# Editing a minibinder against an HsdR N-terminal domain-containing protein

The target was the type I restriction enzyme HsdR N-terminal domain-containing protein from a Saprospiraceae bacterium.

Target sequence: MSLAHKAIPLDLLKFKESLNLTKKAGKLYVLDPIRKKLIVMQPEEMVRQLMICYFIQETDFTRNSIQVEKTLRINDLSRRFDIVIYDKQVMPYLLIECKAYGVAISQSVFDQIAVYNMRLNAPFLLVSNGLATYCARMNHETKAYEFLDVIPKGY

Starting binder: MIENRKELFRELLDYVREIRRKIKERKPSKEERKKFAAWMRFYVDKQIKYNGLTPEEEERLYKEVDKMV

Structure prediction before any mutation:
């Protein structure tokens, strides 16, 4: 069941030719430009890599501000985020979760990620499965969030 | 070589069928089905381009993807 809020128009397939693909030992790999390593290209990785292409090509965020599959820790808990964009004070700014394109983004899934983000104090959260993209501004004082119609493209 | 190709074909075929089944349960709109098919076709196209399949295997995969629409 999809979220009631309207998804942000984002056509990640427009970046498909930006992927750096290589055959190695009978398998298809994609070069991750942030981690600078070859990753086996599976469907969920494809969504993540296209999202990285989007942020590198269409936003003012620098490559140095972008981290991929970064584990963030809060006390005795740790959680790996698909993409984390940091601000100029090196604090989490935009937390990004990518799902495979066959996975629905439900309200409960979004809420679970949002609750975790309240502990990290990042002002923005984005969740996408490549077909639907949702972005929210967090209010850490009220522990609430509001959906946006656009993706932050800079500070 | 041949074992890797046959394994890839079976994996891709199983994956396409699994995704189509999961998506059908969501009762997607016509536009959603077109989007799912476009993503699946892109993934299949790249796997074929880089790893190769027989013409028969390619035809079977594309027919399965087209059933999403």

Every structure and outcome here came from computation, and none was measured in an experiment.

## Y15W and Y43V

We began with two binder tyrosines. Y15, in the first helix, rested against the target's P43 and Y101, while Y43, in the second, met its Q42, P43 and M46. Changing them to tryptophan and valine was predicted to weaken binding greatly. The variant could not be placed reliably on the target, so we had no contacts to interpret and could not divide the blame.

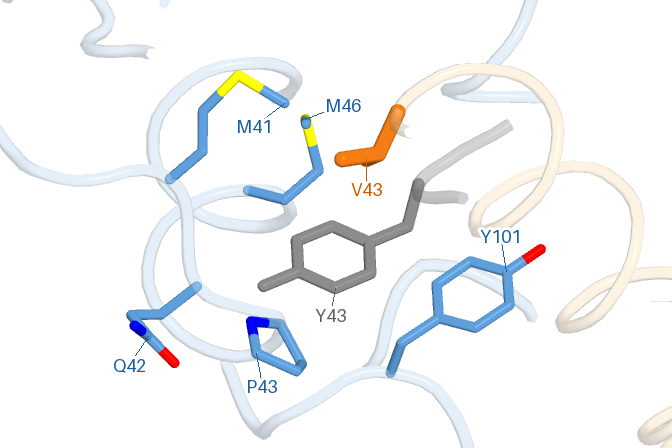
Y43V beside the target's M41, Q42, P43, M46 and Y101, with the old side chain gray, the new one orange and target residues blue. Dashes in these pictures mark polar contacts in a single prediction; the text follows the consensus of the predictions, so the two can differ.

## F42L and Y43V

The next variant paired Y43V with leucine in place of the neighbouring F42, whose ring touched the target's L13, K16, L19, M41 and M46. Predicted binding again fell far below that of the start, and the docking was uncertain. Y43V was common to both variants, which made it a suspect, although it had not been tested alone.

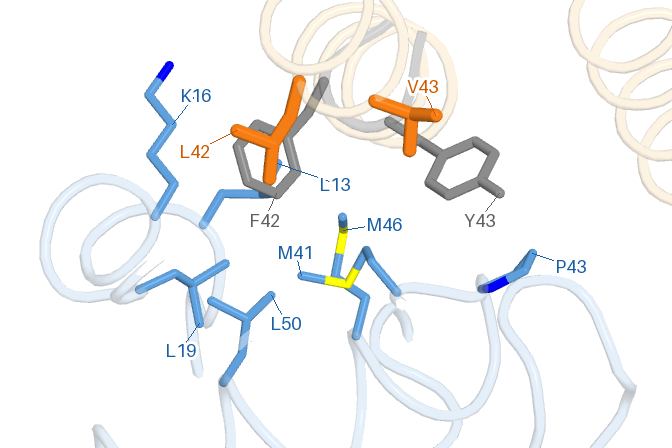
F42L and Y43V with the target's L13, K16, L19, M41, P43, M46 and L50.

## F36A

F36, on the binder's second helix, leaned on the target's L131. Cutting it back to alanine left predicted binding about the same, and the start remained the running best. The backbone of A36 formed a hydrogen bond with the target's Y101, and the binder's I19 and Y43 gained contacts, while its W39 lost L131. The phenyl ring appeared dispensable, perhaps because these shifts made up for it.

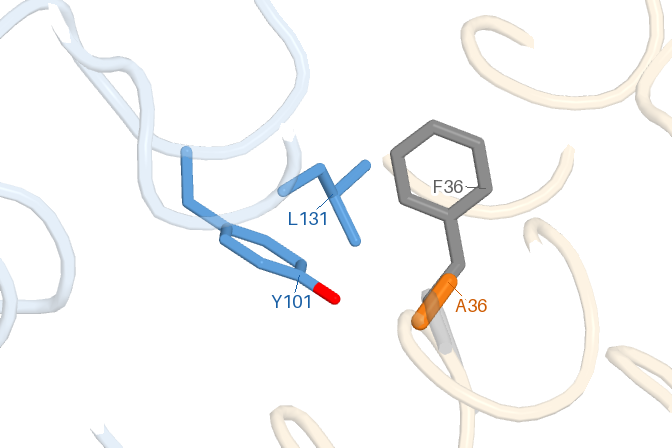
F36A near the target's Y101 and L131.

## N51Y

Further along that helix, N51 only grazed the target's K23, G26, K27 and L28. A tyrosine here was predicted to weaken binding, and the edit was dropped. Yet Y51 lay against the target's K23 and G26 and made a hydrogen bond to the G26 backbone. The contacts did not explain the loss, a reminder that touching more of a target need not help.

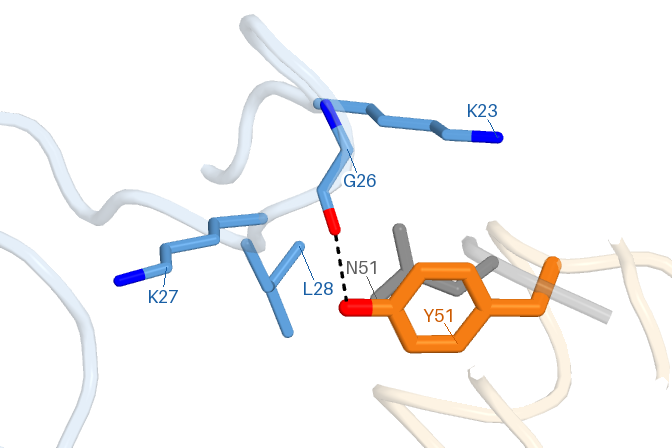
N51Y alongside the target's K23, G26, K27 and L28.

## Y43I

Now the binder's Y43, with its contacts to the target's Q42, P43 and M46, changed on its own, to isoleucine. This was predicted to weaken binding, and no dependable bound arrangement emerged. Like valine, isoleucine branches close to the backbone and has limited reach, so it may have suited both the helix and this patch poorly.

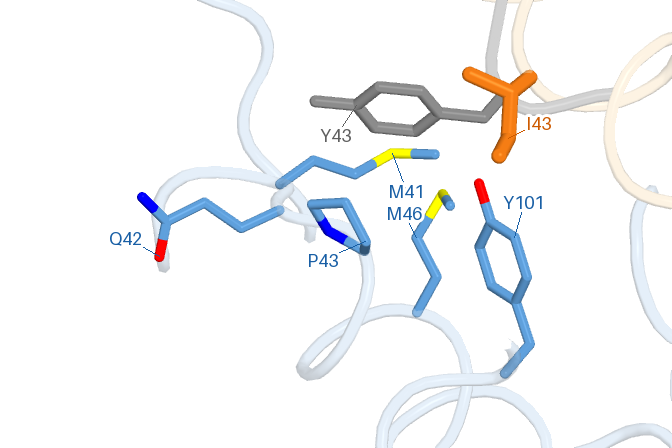
Y43I facing the target's M41, Q42, P43, M46 and Y101.

## K46I

The binder's K46, in the second helix, lay against the target's L21. Replacing it with isoleucine was predicted to strengthen binding, and this variant became the running best.

I46 kept L21 and also reached the target's L28 and M41. Elsewhere in the binder, Y15 gained a hydrogen bond to the target's Y101, and Q47 gave up L28. Two leucines and a methionine make a greasy patch, which probably favored a compact hydrocarbon over a charged lysine.

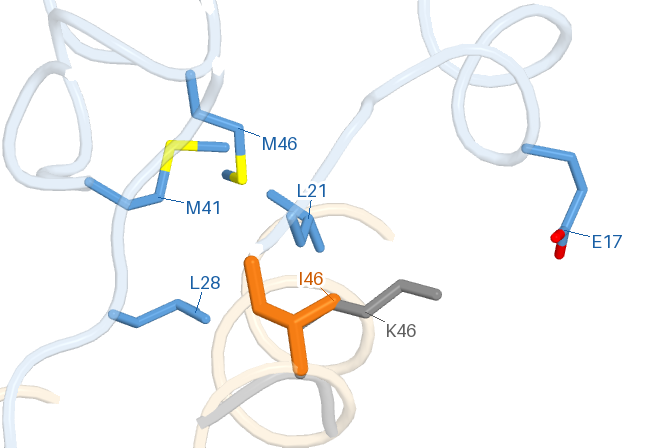
K46I among the target's E17, L21, L28, M41 and M46.

## Y15R and A38E

With K46I in place, the binder's Y15 touched the target's P43 and Y101 and was hydrogen-bonded to the latter, while A38, in the second helix, just brushed the target's L13. Making them arginine and glutamate weakened predicted binding, so neither was kept.

R15 held on to P43 and formed a hydrogen bond with the target's Q42, but left Y101. E38 pressed against L13. A charge beside that leucine may have been costly, though either edit could have been responsible.

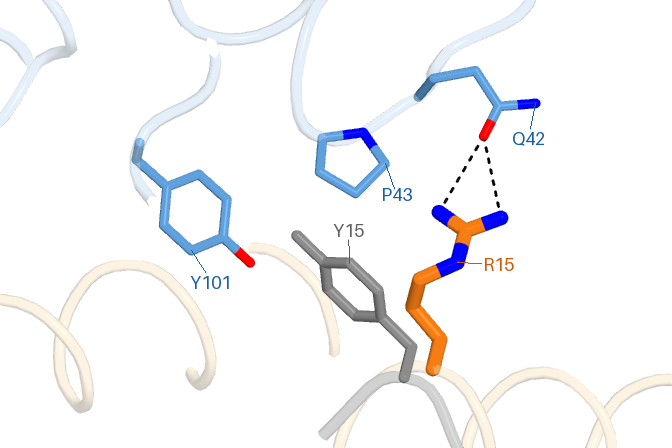
Y15R with the target's Q42, P43 and Y101.

## F36K

In the running best, the binder's F36 contacted both Y101 and L131 of the target. Lysine in its place was predicted to weaken binding and was set aside. K36 retained only L131, and the binder lost hydrogen bonds from Y15 to the target's Y101 and from R26 to its G102 backbone. Since alanine had been tolerated, the trouble was more likely the charge at a nonpolar site than the missing ring.

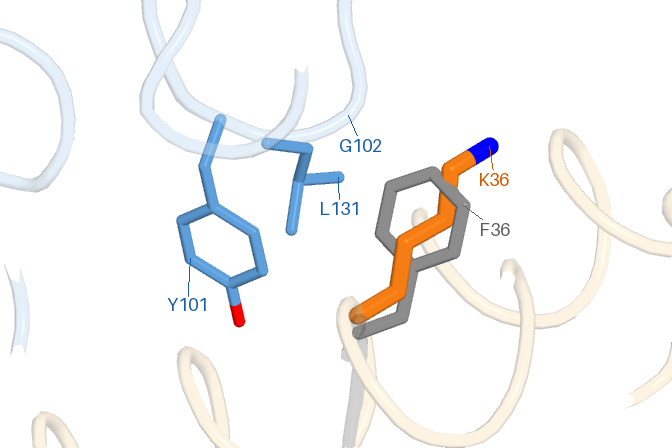
F36K next to the target's Y101, G102 and L131.

## K35S and M40W

Here two second-helix residues changed: K35, which rested on the target's L131, became serine, and M40, which touched its Y101, became tryptophan. The prediction was for much weaker binding, and the running best stood.

S35 left L131 and made a backbone hydrogen bond to Y101. W40 met the target's P43 as well as Y101, and the binder's Y15 lost its hydrogen bond. The bulky indole may have crowded this area, or the lysine's contact may have mattered; the pair could not tell us which.

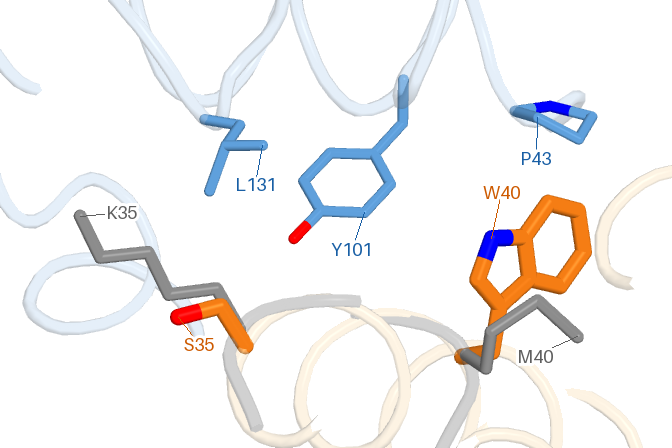
M40W and K35S with the target's P43, Y101 and L131.

## F42V

The binder's F42 now sat against the target's L13, K16, L19 and M46. Shrinking it to valine made little difference to predicted binding, and phenylalanine stayed. V42 kept all of these but L19, although the binder's I46 slipped away from the target's L28 and M41. A smaller hydrophobic residue seemed sufficient, which added to the suspicion that Y43V had been the problem in the F42L pairing.

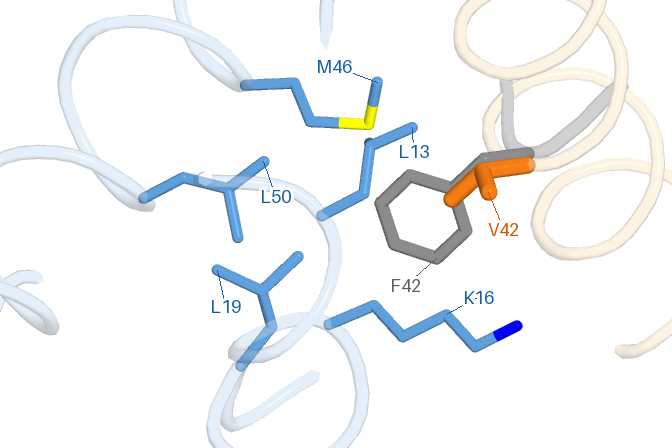
F42V facing the target's L13, K16, L19, M46 and L50.

## W39I and F42W

W39, in the binder's second helix, nestled among the target's L12, L13, M46, V47, L50, Y101, G130 and L131. It became isoleucine, while F42, with the contacts we just saw, became tryptophan. Together the edits were predicted to weaken binding sharply, and both were discarded.

W42 preserved the phenylalanine's contacts, but I39 reached only L13, Y101 and L131. An underfilled hydrophobic pocket was the likeliest explanation, although strain from the larger residue at 42 could not be excluded.

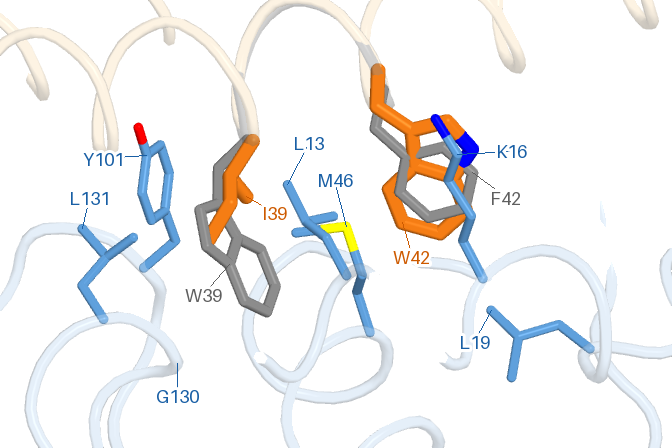
W39I and F42W with the target's L13, K16, L19, M46, Y101, G130 and L131.

## F36L

We returned to the binder's F36, still against the target's Y101 and L131, this time with leucine. Binding was predicted to strengthen, and F36L joined K46I in the running best.

L36 kept both partners. The binder's Q47 regained the target's L28, while R26 lost its hydrogen bond to the G102 backbone. Leucine may have fitted more comfortably than the rigid ring, while offering nonpolar surface that alanine lacked and avoiding lysine's charge.

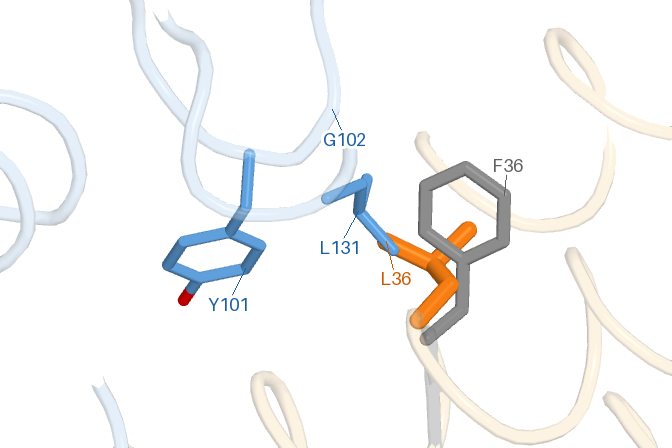
F36L beside the target's Y101, G102 and L131.

## F9L and Y15Q

In the binder's first helix, F9 had no consistent contact with the target, whereas Y15 lay against its P43 and Y101. Leucine at 9 together with glutamine at 15 strengthened predicted binding, and both were carried forward.

L9 also stayed clear of the target, and Q15 only skimmed P43 and Y101. The gains came elsewhere in the binder: I19 met the target's Y101, and K22 and Y43 formed hydrogen bonds to the target backbone at G102 and M41, respectively. A smaller, neutral residue at 15 may have let the helices settle closer, but F9L could equally have acted within the binder.

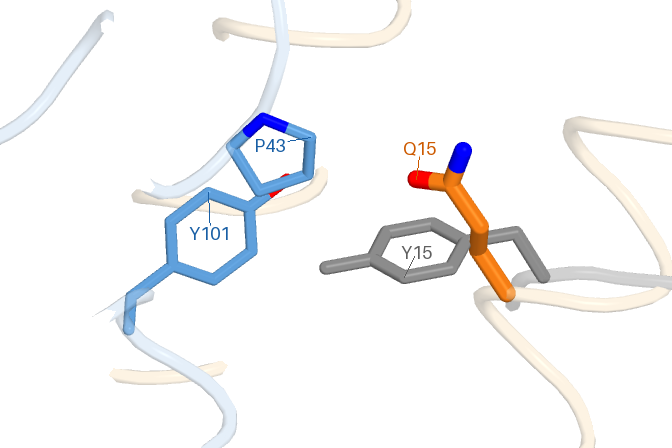
Y15Q near the target's P43 and Y101.

## Y43M

By now the binder's Y43 touched the target's M41, Q42, P43, M46 and Y101, with that hydrogen bond to the M41 backbone. With methionine there, predicted binding was essentially unchanged, and the running best kept its tyrosine.

M43 lost the hydrogen bond and Y101 but held the rest, and the binder's Q15 settled against P43. A long, flexible side chain could apparently cover this patch in a way the branched ones had not, although those were tested in the starting design.

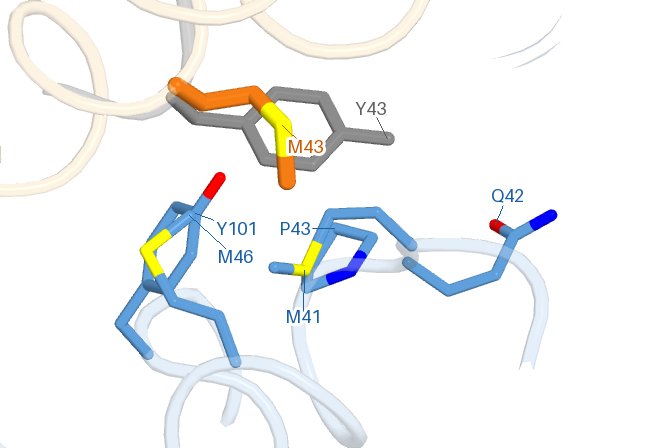
Y43M with the target's M41, Q42, P43, M46 and Y101.

## K22Q

K22, on the binder's first helix, donated a hydrogen bond to the backbone of the target's G102. Glutamine neither strengthened nor weakened predicted binding appreciably, so lysine remained. Q22 made only glancing contact with G102, and the binder's Y50 lost the target's T22. The hydrogen bond was probably worth little, as is common where water can supply another partner.

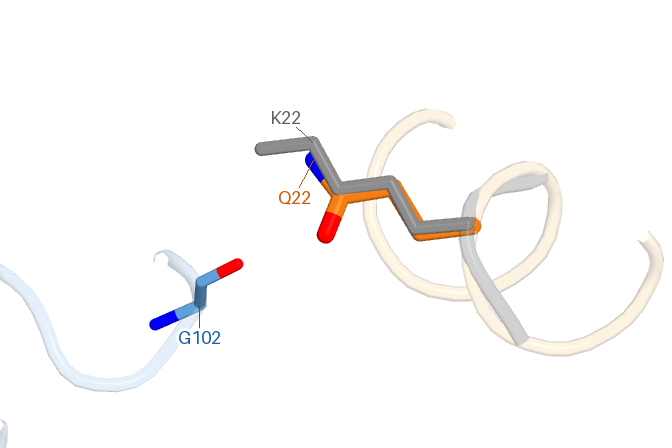
K22Q near the target's G102.

## I46D

The binder's I46, set against the target's L21, L28 and M41, was next changed to aspartate. A large loss of binding was predicted, and isoleucine stayed. D46 touched only L21, while the binder's K22 lost its hydrogen bond and Y50 lost the target's T22. A short, charged side chain is costly to bury against leucines and methionine, so this fitted the same hydrophobic preference suggested by K46I.

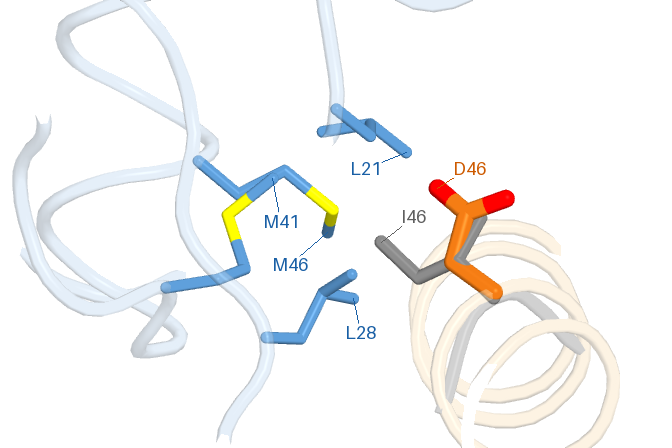
I46D among the target's L21, L28, M41 and M46.

## Y50N

One helical turn along, the binder's Y50 lay across the target's L21, T22, K23 and L28. Swapping it for asparagine left predicted binding roughly level, and the running best did not change. N50 had only a faint contact with K23. However, the backbones of the binder's Q47 and K49 formed hydrogen bonds with that target lysine, and Q47 made another to the M41 backbone, possibly offsetting the lost ring.

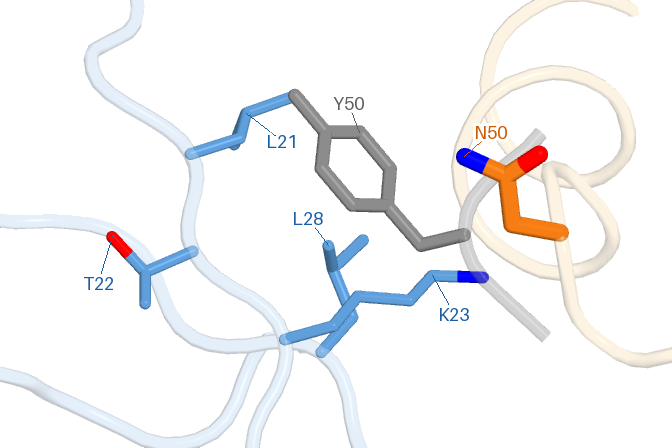
Y50N alongside the target's L21, T22, K23 and L28.

## The final design

The best design overall carried F9L, Y15Q, F36L and K46I. It was predicted to bind far more strongly than the start, with a confidently modelled interface.

Final binder: MIENRKELLRELLDQVREIRRKIKERKPSKEERKKLAAWMRFYVDIQIKYNGLTPEEEERLYKEVDKMV

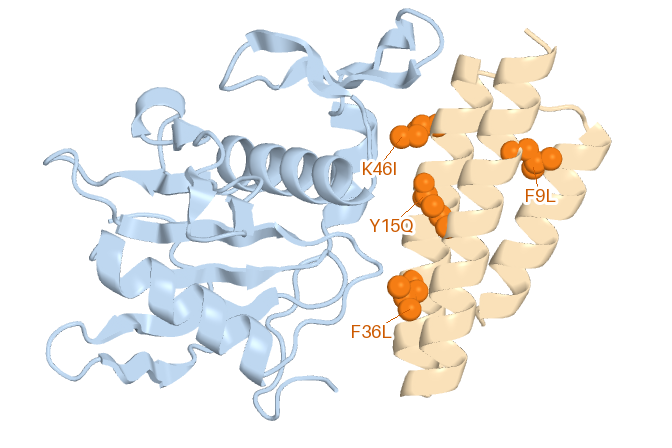
The whole final complex, with the target pale blue, the binder pale orange and the side chains that differ from the start as orange spheres.

## What this target wanted from a binder

The predictions favored a hydrophobic face on the binder's second helix. At its centre, W39 filled the pocket lined by the target's L12, L13, M46, V47, L50, Y101 and L131; it looked worth preserving, though it was never changed alone. Binder position 46 did best with isoleucine against the target's L21, L28 and M41, and position 36 with leucine against Y101 and L131. Position 43 appeared to need reach across the target's M41 to M46, which tyrosine or methionine supplied, while position 42 accepted either phenylalanine or valine.

The edges were more forgiving in the models. The binder's K22 hydrogen bond and Y50 ring could each be given up at little predicted cost, and glutamine at 15 was favored in combination with leucine at 9.

The predictions argued against charge at binder positions 36 and 46, valine or isoleucine at 43, tyrosine at 51, and the pairs K35S with M40W and Y15R with A38E. Overall, they favored well-fitted nonpolar side chains on the target's greasy patches over extra bulk or extra hydrogen bonds.